# Substitutions in a nanobody against Escherichia coli inhibitor of vertebrate lysozyme

The target was the inhibitor of vertebrate lysozyme from Escherichia coli: QDDLTISSLAKGETTKAAFNQMVQGHKLPAWVMKGGTYTPAQTVTLGDETYQVMSACKPHDCGSQRIAVMWSEKSNQMTGLFSTIDEKTSQEKLTWLNVNDALSIDGKTVLFAALTGSLENHPDGFNFK

The starting nanobody, numbered sequentially along its chain, was: EVQLVESGGGLVQPGGSLTLSCAASGSTFDIDFMAWYRQAPGKKRELVAGITSDGTTLYMDSVKGRFTISRDNAKNSVYLQMNSLRAEDTAVYYCAALQYGYEGYAYWGQGTLVTVSS

Structure prediction before any mutation:
Amino acid sequence: QDDLTISSLAKGETTKAAFNQMVQGHKLPAWVMKGGTYTPAQTVTLGDETYQVMSACKPHDCGSQRIAVMWSEKSNQMTGLFSTIDEKTSQEKLTWLNVNDALSIDGKTVLFAALTGSLENHPDGFNFK
Amino acid sequence: EVQLVESGGGLVQPGGSLTLSCAASGSTFDIDFMAWYRQAPGKKRELVAGITSDGTTLYMDSVKGRFTISRDNAKNSVYLQMNSLRAEDTAVYYCAALQYGYEGYAYWGQGTLVTVSS
Repeated sequence: QDDLTISSLAKGETTKAAFNQMVQGHKLPAWVMKGGTYTPAQTVTLGDETYQVMSACKPHDCGSQRIAVMWSEKSNQMTGLFSTIDEKTSQEKLTWLNVNDALSIDGKTVLFAALTGSLENHPDGFNFK
Repeated sequence: EVQLVESGGGLVQPGGSLTLSCAASGSTFDIDFMAWYRQAPGKKRELVAGITSDGTTLYMDSVKGRFTISRDNAKNSVYLQMNSLRAEDTAVYYCAALQYGYEGYAYWGQGTLVTVSS
């Protein structure tokens, strides 16, 4: 009955352990858990596996802090990308969440596309084989 | 501190070709992924093609078969050969350099305009 969101994954009985594992060792701002300004989840297929891709940004300050999460309901695999932009220097710092050699270039590209709005603009353009 | 400089944009007729170049300078040793993005008026910036330091390539479906990305790791440069250009390819094209894995930065160039028009 609730929208599928990053905060819903953080609170869900079946997903909260995977979420906590994804963010372990990172100090993410509180708005990530409480719910930011979000977009509807998009379905992406990479190879033979389907993912739900979600993004959110800091309430009232979407230009400075954004997060994307890619979640497979089938495997409960969860990876993410958190971005901060320093308004004075325009430098964008990326923090990759639970990303390792197993996450393909395709998956990393989907996460960044979700942050930049490319996925929203081209929802069928990121189904990579 | 990485600086990206694009070149090669211009006006071209439908069906024509252009080659875009992007040179990275500065602290470039840890760049894992270089890519071309584009932004058409009224749209968000979107991925066109990317290439990793080990040569793995990625293309959006709309450009597959028409565009080719390549990379010279010694020069920290990336190139986009664009063939069979269409009006829909009209955009400002941006070079991006990203650090994958551990914490890093995304770097963006200033953009180079490609206009496909008769």

All structures and effects on binding described here were computed, not measured in a laboratory.

## Y100F + Y105E

The binding prediction for Y100F + Y105E was a probable loss against the starting design, which remained the running best. In the binder's CDR3 loop, Tyr100 had rested against target Trp96, Ile105 and Lys108, and Tyr105 against target Gln91, Glu92 and Lys93. The variant could not be placed reliably on the target, so the effect of each substitution stayed unknown.

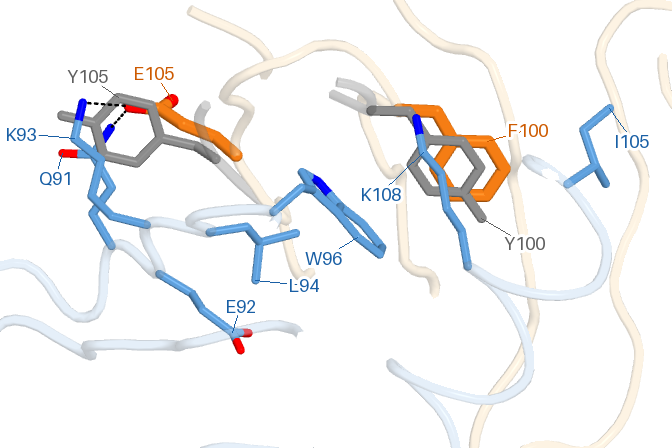
Y100F + Y105E, with old side chains gray, new ones orange, and target residues including Lys93, Trp96 and Ile105 blue. Only one of the repeated predictions is pictured each time, with dashes for its possible hydrogen bonds; the text counts only contacts that most of the models share.

## G101I + E103N

The G101I + E103N variant was predicted to associate with the target about as readily as the running best, and was not kept. In CDR3, Ile101 only grazed target Trp96, as glycine had. Asn103 gave up glutamate's salt bridge to target Lys93 and its packing against Thr95, suggesting that this charge pair was dispensable.

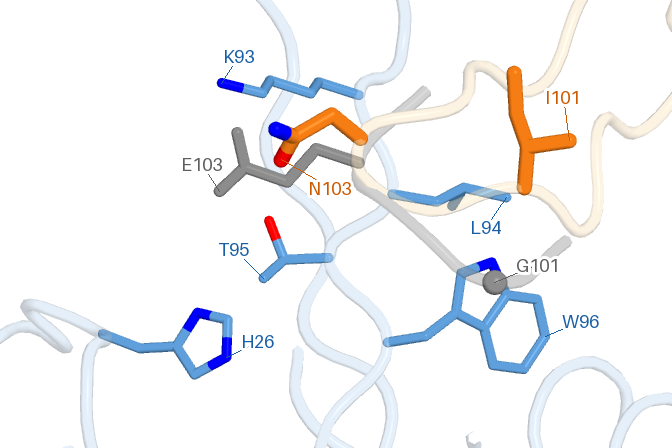
G101I + E103N with target His26 and Lys93 through Trp96.

## Y59V + G104Y

For Y59V + G104Y, predicted affinity was lower than for the running best. Tyr59 in CDR2 had merely brushed target Phe128, whereas Gly104 in CDR3 had formed a main-chain hydrogen bond with Leu94 in a target strand. A bulky ring may have disturbed that pairing, although no dependable model of the complex emerged to show it.

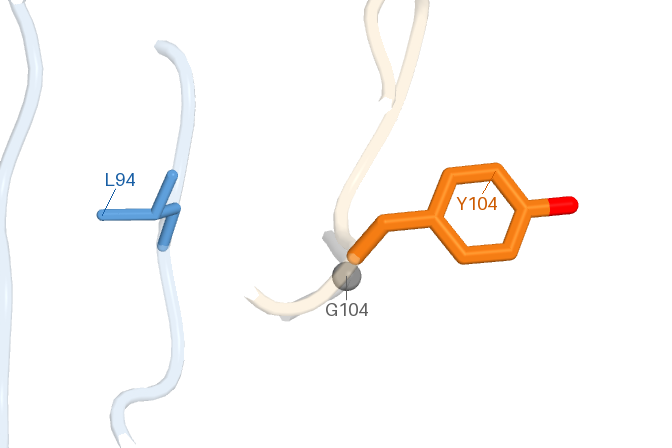
G104Y with target Leu94.

## E103N + A106L

The model suggested that E103N + A106L hindered recognition of the target, and it left the binding geometry uncertain. Ala106 in CDR3 had paired its backbone with target Glu92 and nestled among Glu92, Leu94 and Phe112. Since E103N had appeared in a neutral variant, crowding by the larger leucine was the likelier cause.

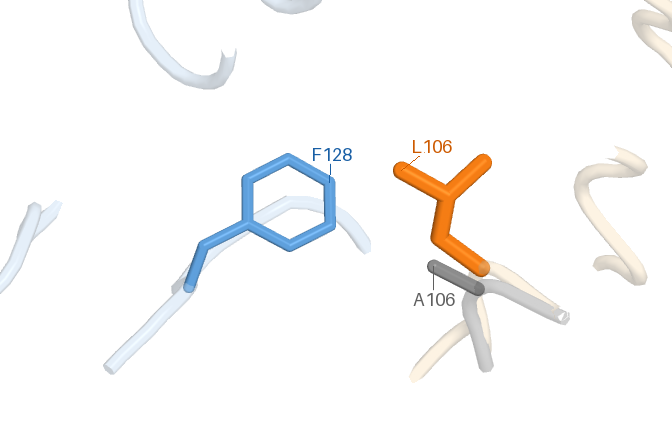
A106L with target Phe128, the old binder superimposed on the new pose.

## T52I + G101M + A106H

In predicted binding, the T52I + G101M + A106H variant was impaired. Thr52 in CDR2 had touched Ile105 in a target helix, while binder Gly101 had made little contact. No trustworthy arrangement was found for the variant. Histidine may have been too large for the alanine site, but the substitutions were not tested apart.

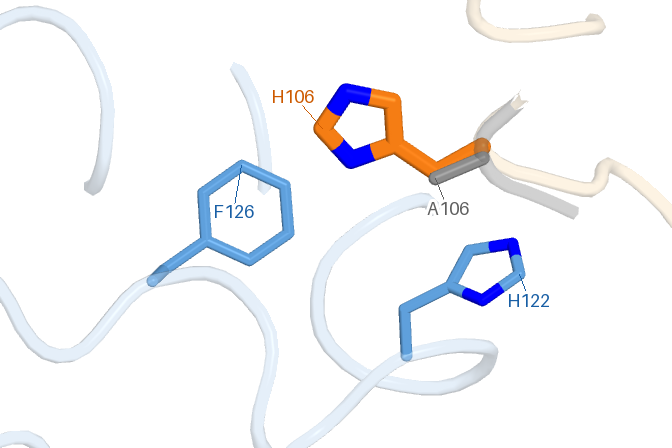
A106H with target His122 and Phe126, the old binder superimposed on the new pose.

## L58V + L98I

The computed verdict on L58V + L98I was a large gain in binding, making it the running best. In CDR2, Leu58 had contacted target Thr109 and Phe128; the shorter Val58 lay against Gly125, Phe126 and Phe128 in the target's terminal loop. In CDR3, Ile98 kept leucine's contact with target Phe112 but not with Leu94.

The binder also shifted: its Phe33 moved from target Ile105 to Thr109 and Phe112, and its Lys44 lost a salt bridge to target Glu120. The beta-branched side chains may together have allowed better seating on this hydrophobic surface.

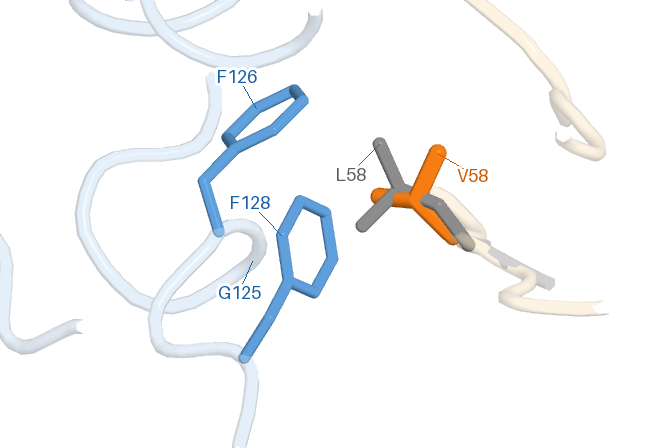
L58V with target Gly125, Phe126 and Phe128, the old binder superimposed on the new pose.

## F33E + Y100F + Y102E

The F33E + Y100F + Y102E variant was predicted to associate slightly more readily, and became the running best. In CDR1, Glu33 lost phenylalanine's contact with target Phe112 but hydrogen-bonded to Thr109, whose hydroxyl suits a carboxylate. Binder Phe100 surrendered tyrosine's hydrogen bonds to that threonine while staying against target Trp96, Ile105 and Lys108.

In CDR3, Glu102 paired its backbone with target Trp96, where tyrosine had made no lasting contact. The binder shifted again, bringing its framework Tyr37 onto target Phe112, Ala113 and Thr116. These gains and losses may have nearly cancelled.

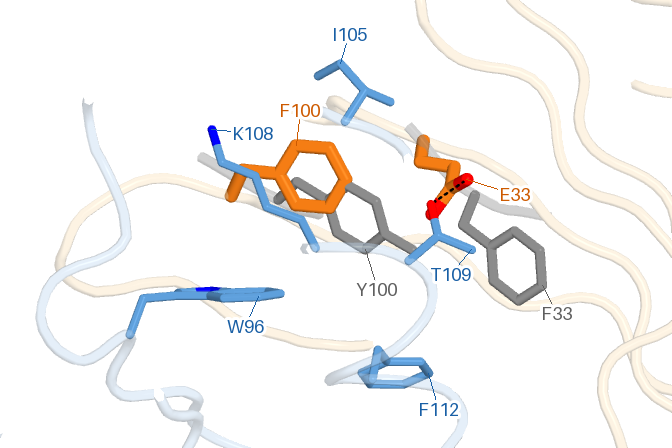
F33E + Y100F with target Trp96, Ile105, Lys108, Thr109 and Phe112.

## F100V + G104M

For F100V + G104M, modelled affinity was far lower than for the running best, and the complex was poorly defined. Valine removed the ring that had lain against target Trp96, while methionine added bulk where the binder backbone met target Leu94. Either change could have been responsible.

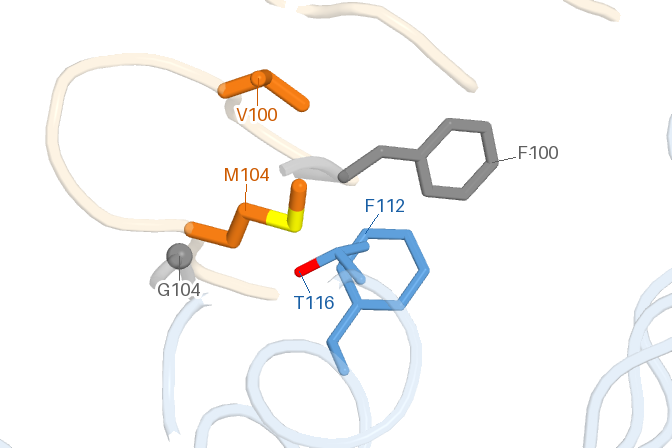
F100V + G104M with target Phe112 and Thr116, the old binder superimposed on the new pose.

## V58I + A106M

The model indicated that V58I + A106M greatly hindered recognition. Binder Val58 had contacted target Phe128, and Ala106 had still occupied its site beside target Leu94 and Phe112. As with leucine and histidine at position 106, no credible placement resulted, which again suggested limited room.

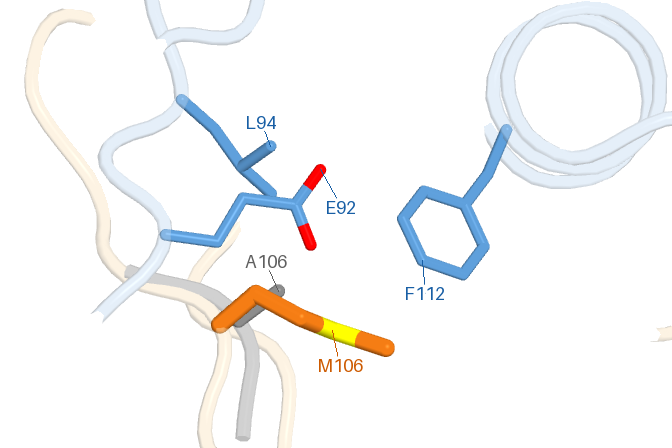
A106M with target Glu92, Leu94 and Phe112.

## E33F + D54G + G101E

In computed binding, the E33F + D54G + G101E variant was severely impaired. Binder Phe33 still touched target Thr109 but could not hydrogen-bond to it, and Tyr37 lost its hold on target Phe112, Ala113 and Thr116. Position 54 in CDR2 had no stable contact before or after. The losses apparently outweighed the gains, which included a backbone hydrogen bond from binder Glu101 to target Trp96.

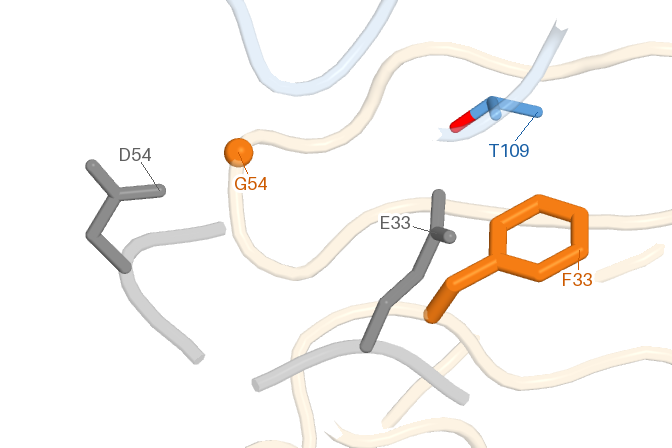
E33F + D54G with target Thr109.

## Y105R + A106V

The binding prediction for Y105R + A106V was a large loss. Replacing the binder's tyrosine with arginine added a hydrogen bond to target Gln91 but put a positive charge near Lys93. Binder Val106 retained alanine's contacts, while framework contacts with target Ala113, Thr116 and Gly117 disappeared. Charge repulsion, valine's extra bulk or both may have been to blame.

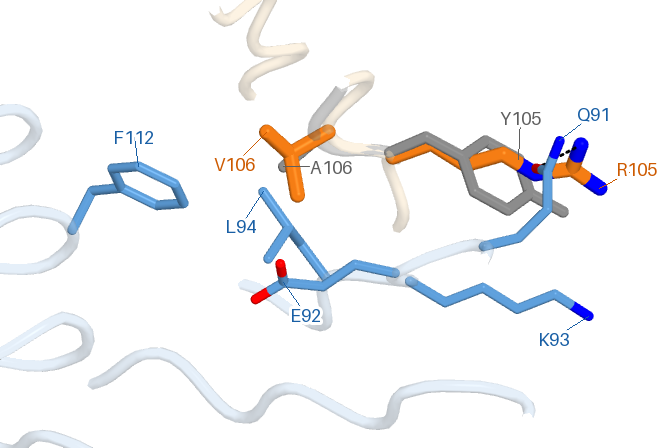
Y105R + A106V with target Gln91 through Leu94 and Phe112.

## D54G + T56R

The D54G + T56R variant was expected to associate more readily than the running best, and replaced it. In CDR2, Thr56 had lacked a steady partner, whereas the long, cationic Arg56 formed a salt bridge with target Asp106 and a hydrogen bond to the backbone of Lys129. Framework Arg45 also gained a main-chain bond with target Gly117. Because binder Gly54 made no lasting contact, Arg56 was the more plausible contributor, though it was never tested alone.

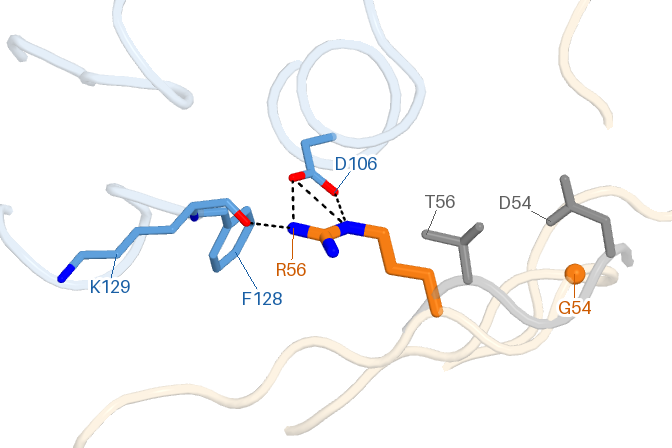
D54G + T56R with target Asp106, Phe128 and Lys129.

## E33H + V58L + E102A

For E33H + V58L + E102A, predicted affinity was far lower than for the running best. Binder His33 lost the hydrogen bond to target Thr109, Leu58 touched Thr109 as well as Phe128, and Ala102 preserved the backbone pairing with target Trp96. Framework Arg45 lost its bonds to target Thr116 and Gly117. As with E33F, the result hinted that Glu33 mattered, without isolating it.

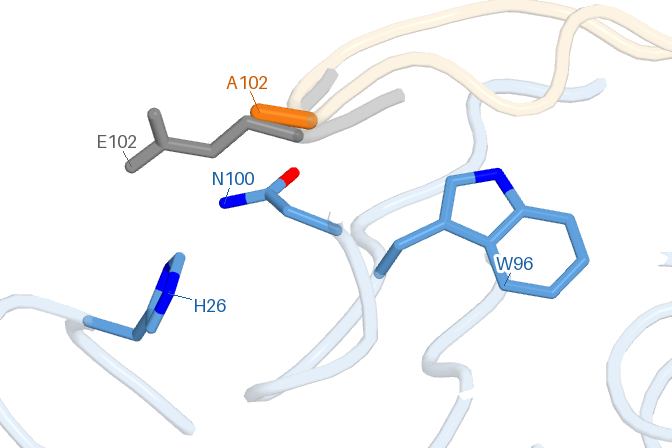
E102A with target His26, Trp96 and Asn100.

## V58Y + Q99W

The model suggested that V58Y + Q99W left recognition about the same, and the running best stood. Binder Tyr58 kept the contact with target Phe128, reached Thr109 and hydrogen-bonded to Asp106. In CDR3, Trp99 retained glutamine's backbone bond to target Trp96. The added contacts brought no evident benefit, although position 58 appeared able to accept a large residue.

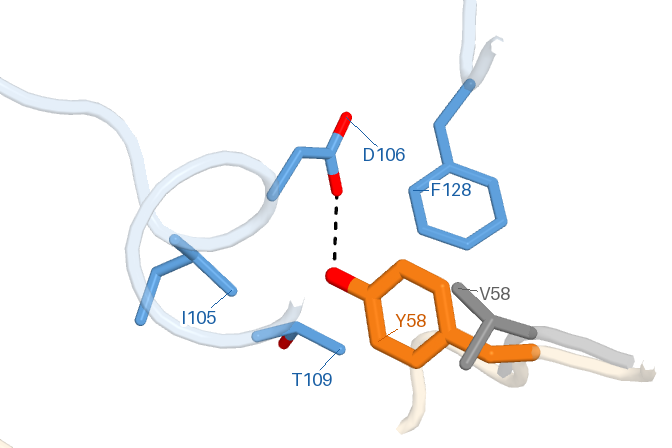
V58Y with target Ile105, Asp106, Thr109 and Phe128.

## The final design and what the target favored

The overall best carried F33E + D54G + T56R + L58V + L98I + Y100F + Y102E. It was predicted to bind far better than the starting design, through a confidently modelled interface.

Its sequence was: EVQLVESGGGLVQPGGSLTLSCAASGSTFDIDEMAWYRQAPGKKRELVAGITSGGRTVYMDSVKGRFTISRDNAKNSVYLQMNSLRAEDTAVYYCAAIQFGEEGYAYWGQGTLVTVSS

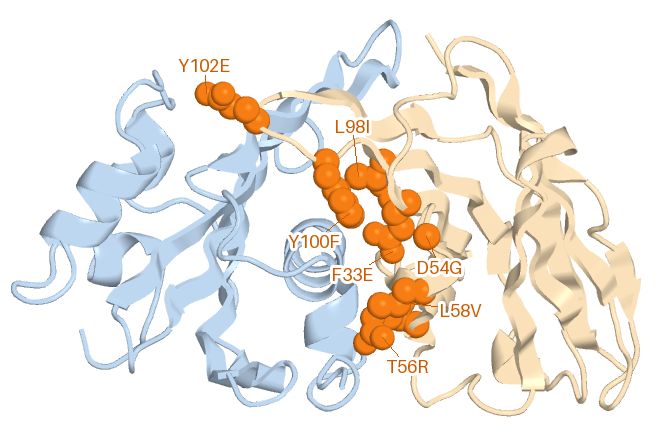
The final complex, with the target pale blue, the binder pale orange and substituted side chains as orange spheres.

The predictions favored a CDR3 whose backbone paired with target Glu92, Leu94 and Trp96 through binder positions 106, 104 and 102. Small residues, Gly104 and Ala106, suited this stretch, alongside aromatic rings at 100 and 105. Binder Tyr37, Ile98 and Trp108 covered target Phe112, while hydrophobic Leu47, Val58 and Met60 met the patch formed by target Phe126 and Phe128.

The preferred polar partners were binder Glu33 for target Thr109 and binder Arg56 for target Asp106, supported by the unchanged framework residues 44 to 46. The predictions disfavored variants that enlarged binder position 104 or 106, removed the ring at 100, put a charge at 105 or replaced Glu33. Each of these preferences was inferred from substitutions made in combination.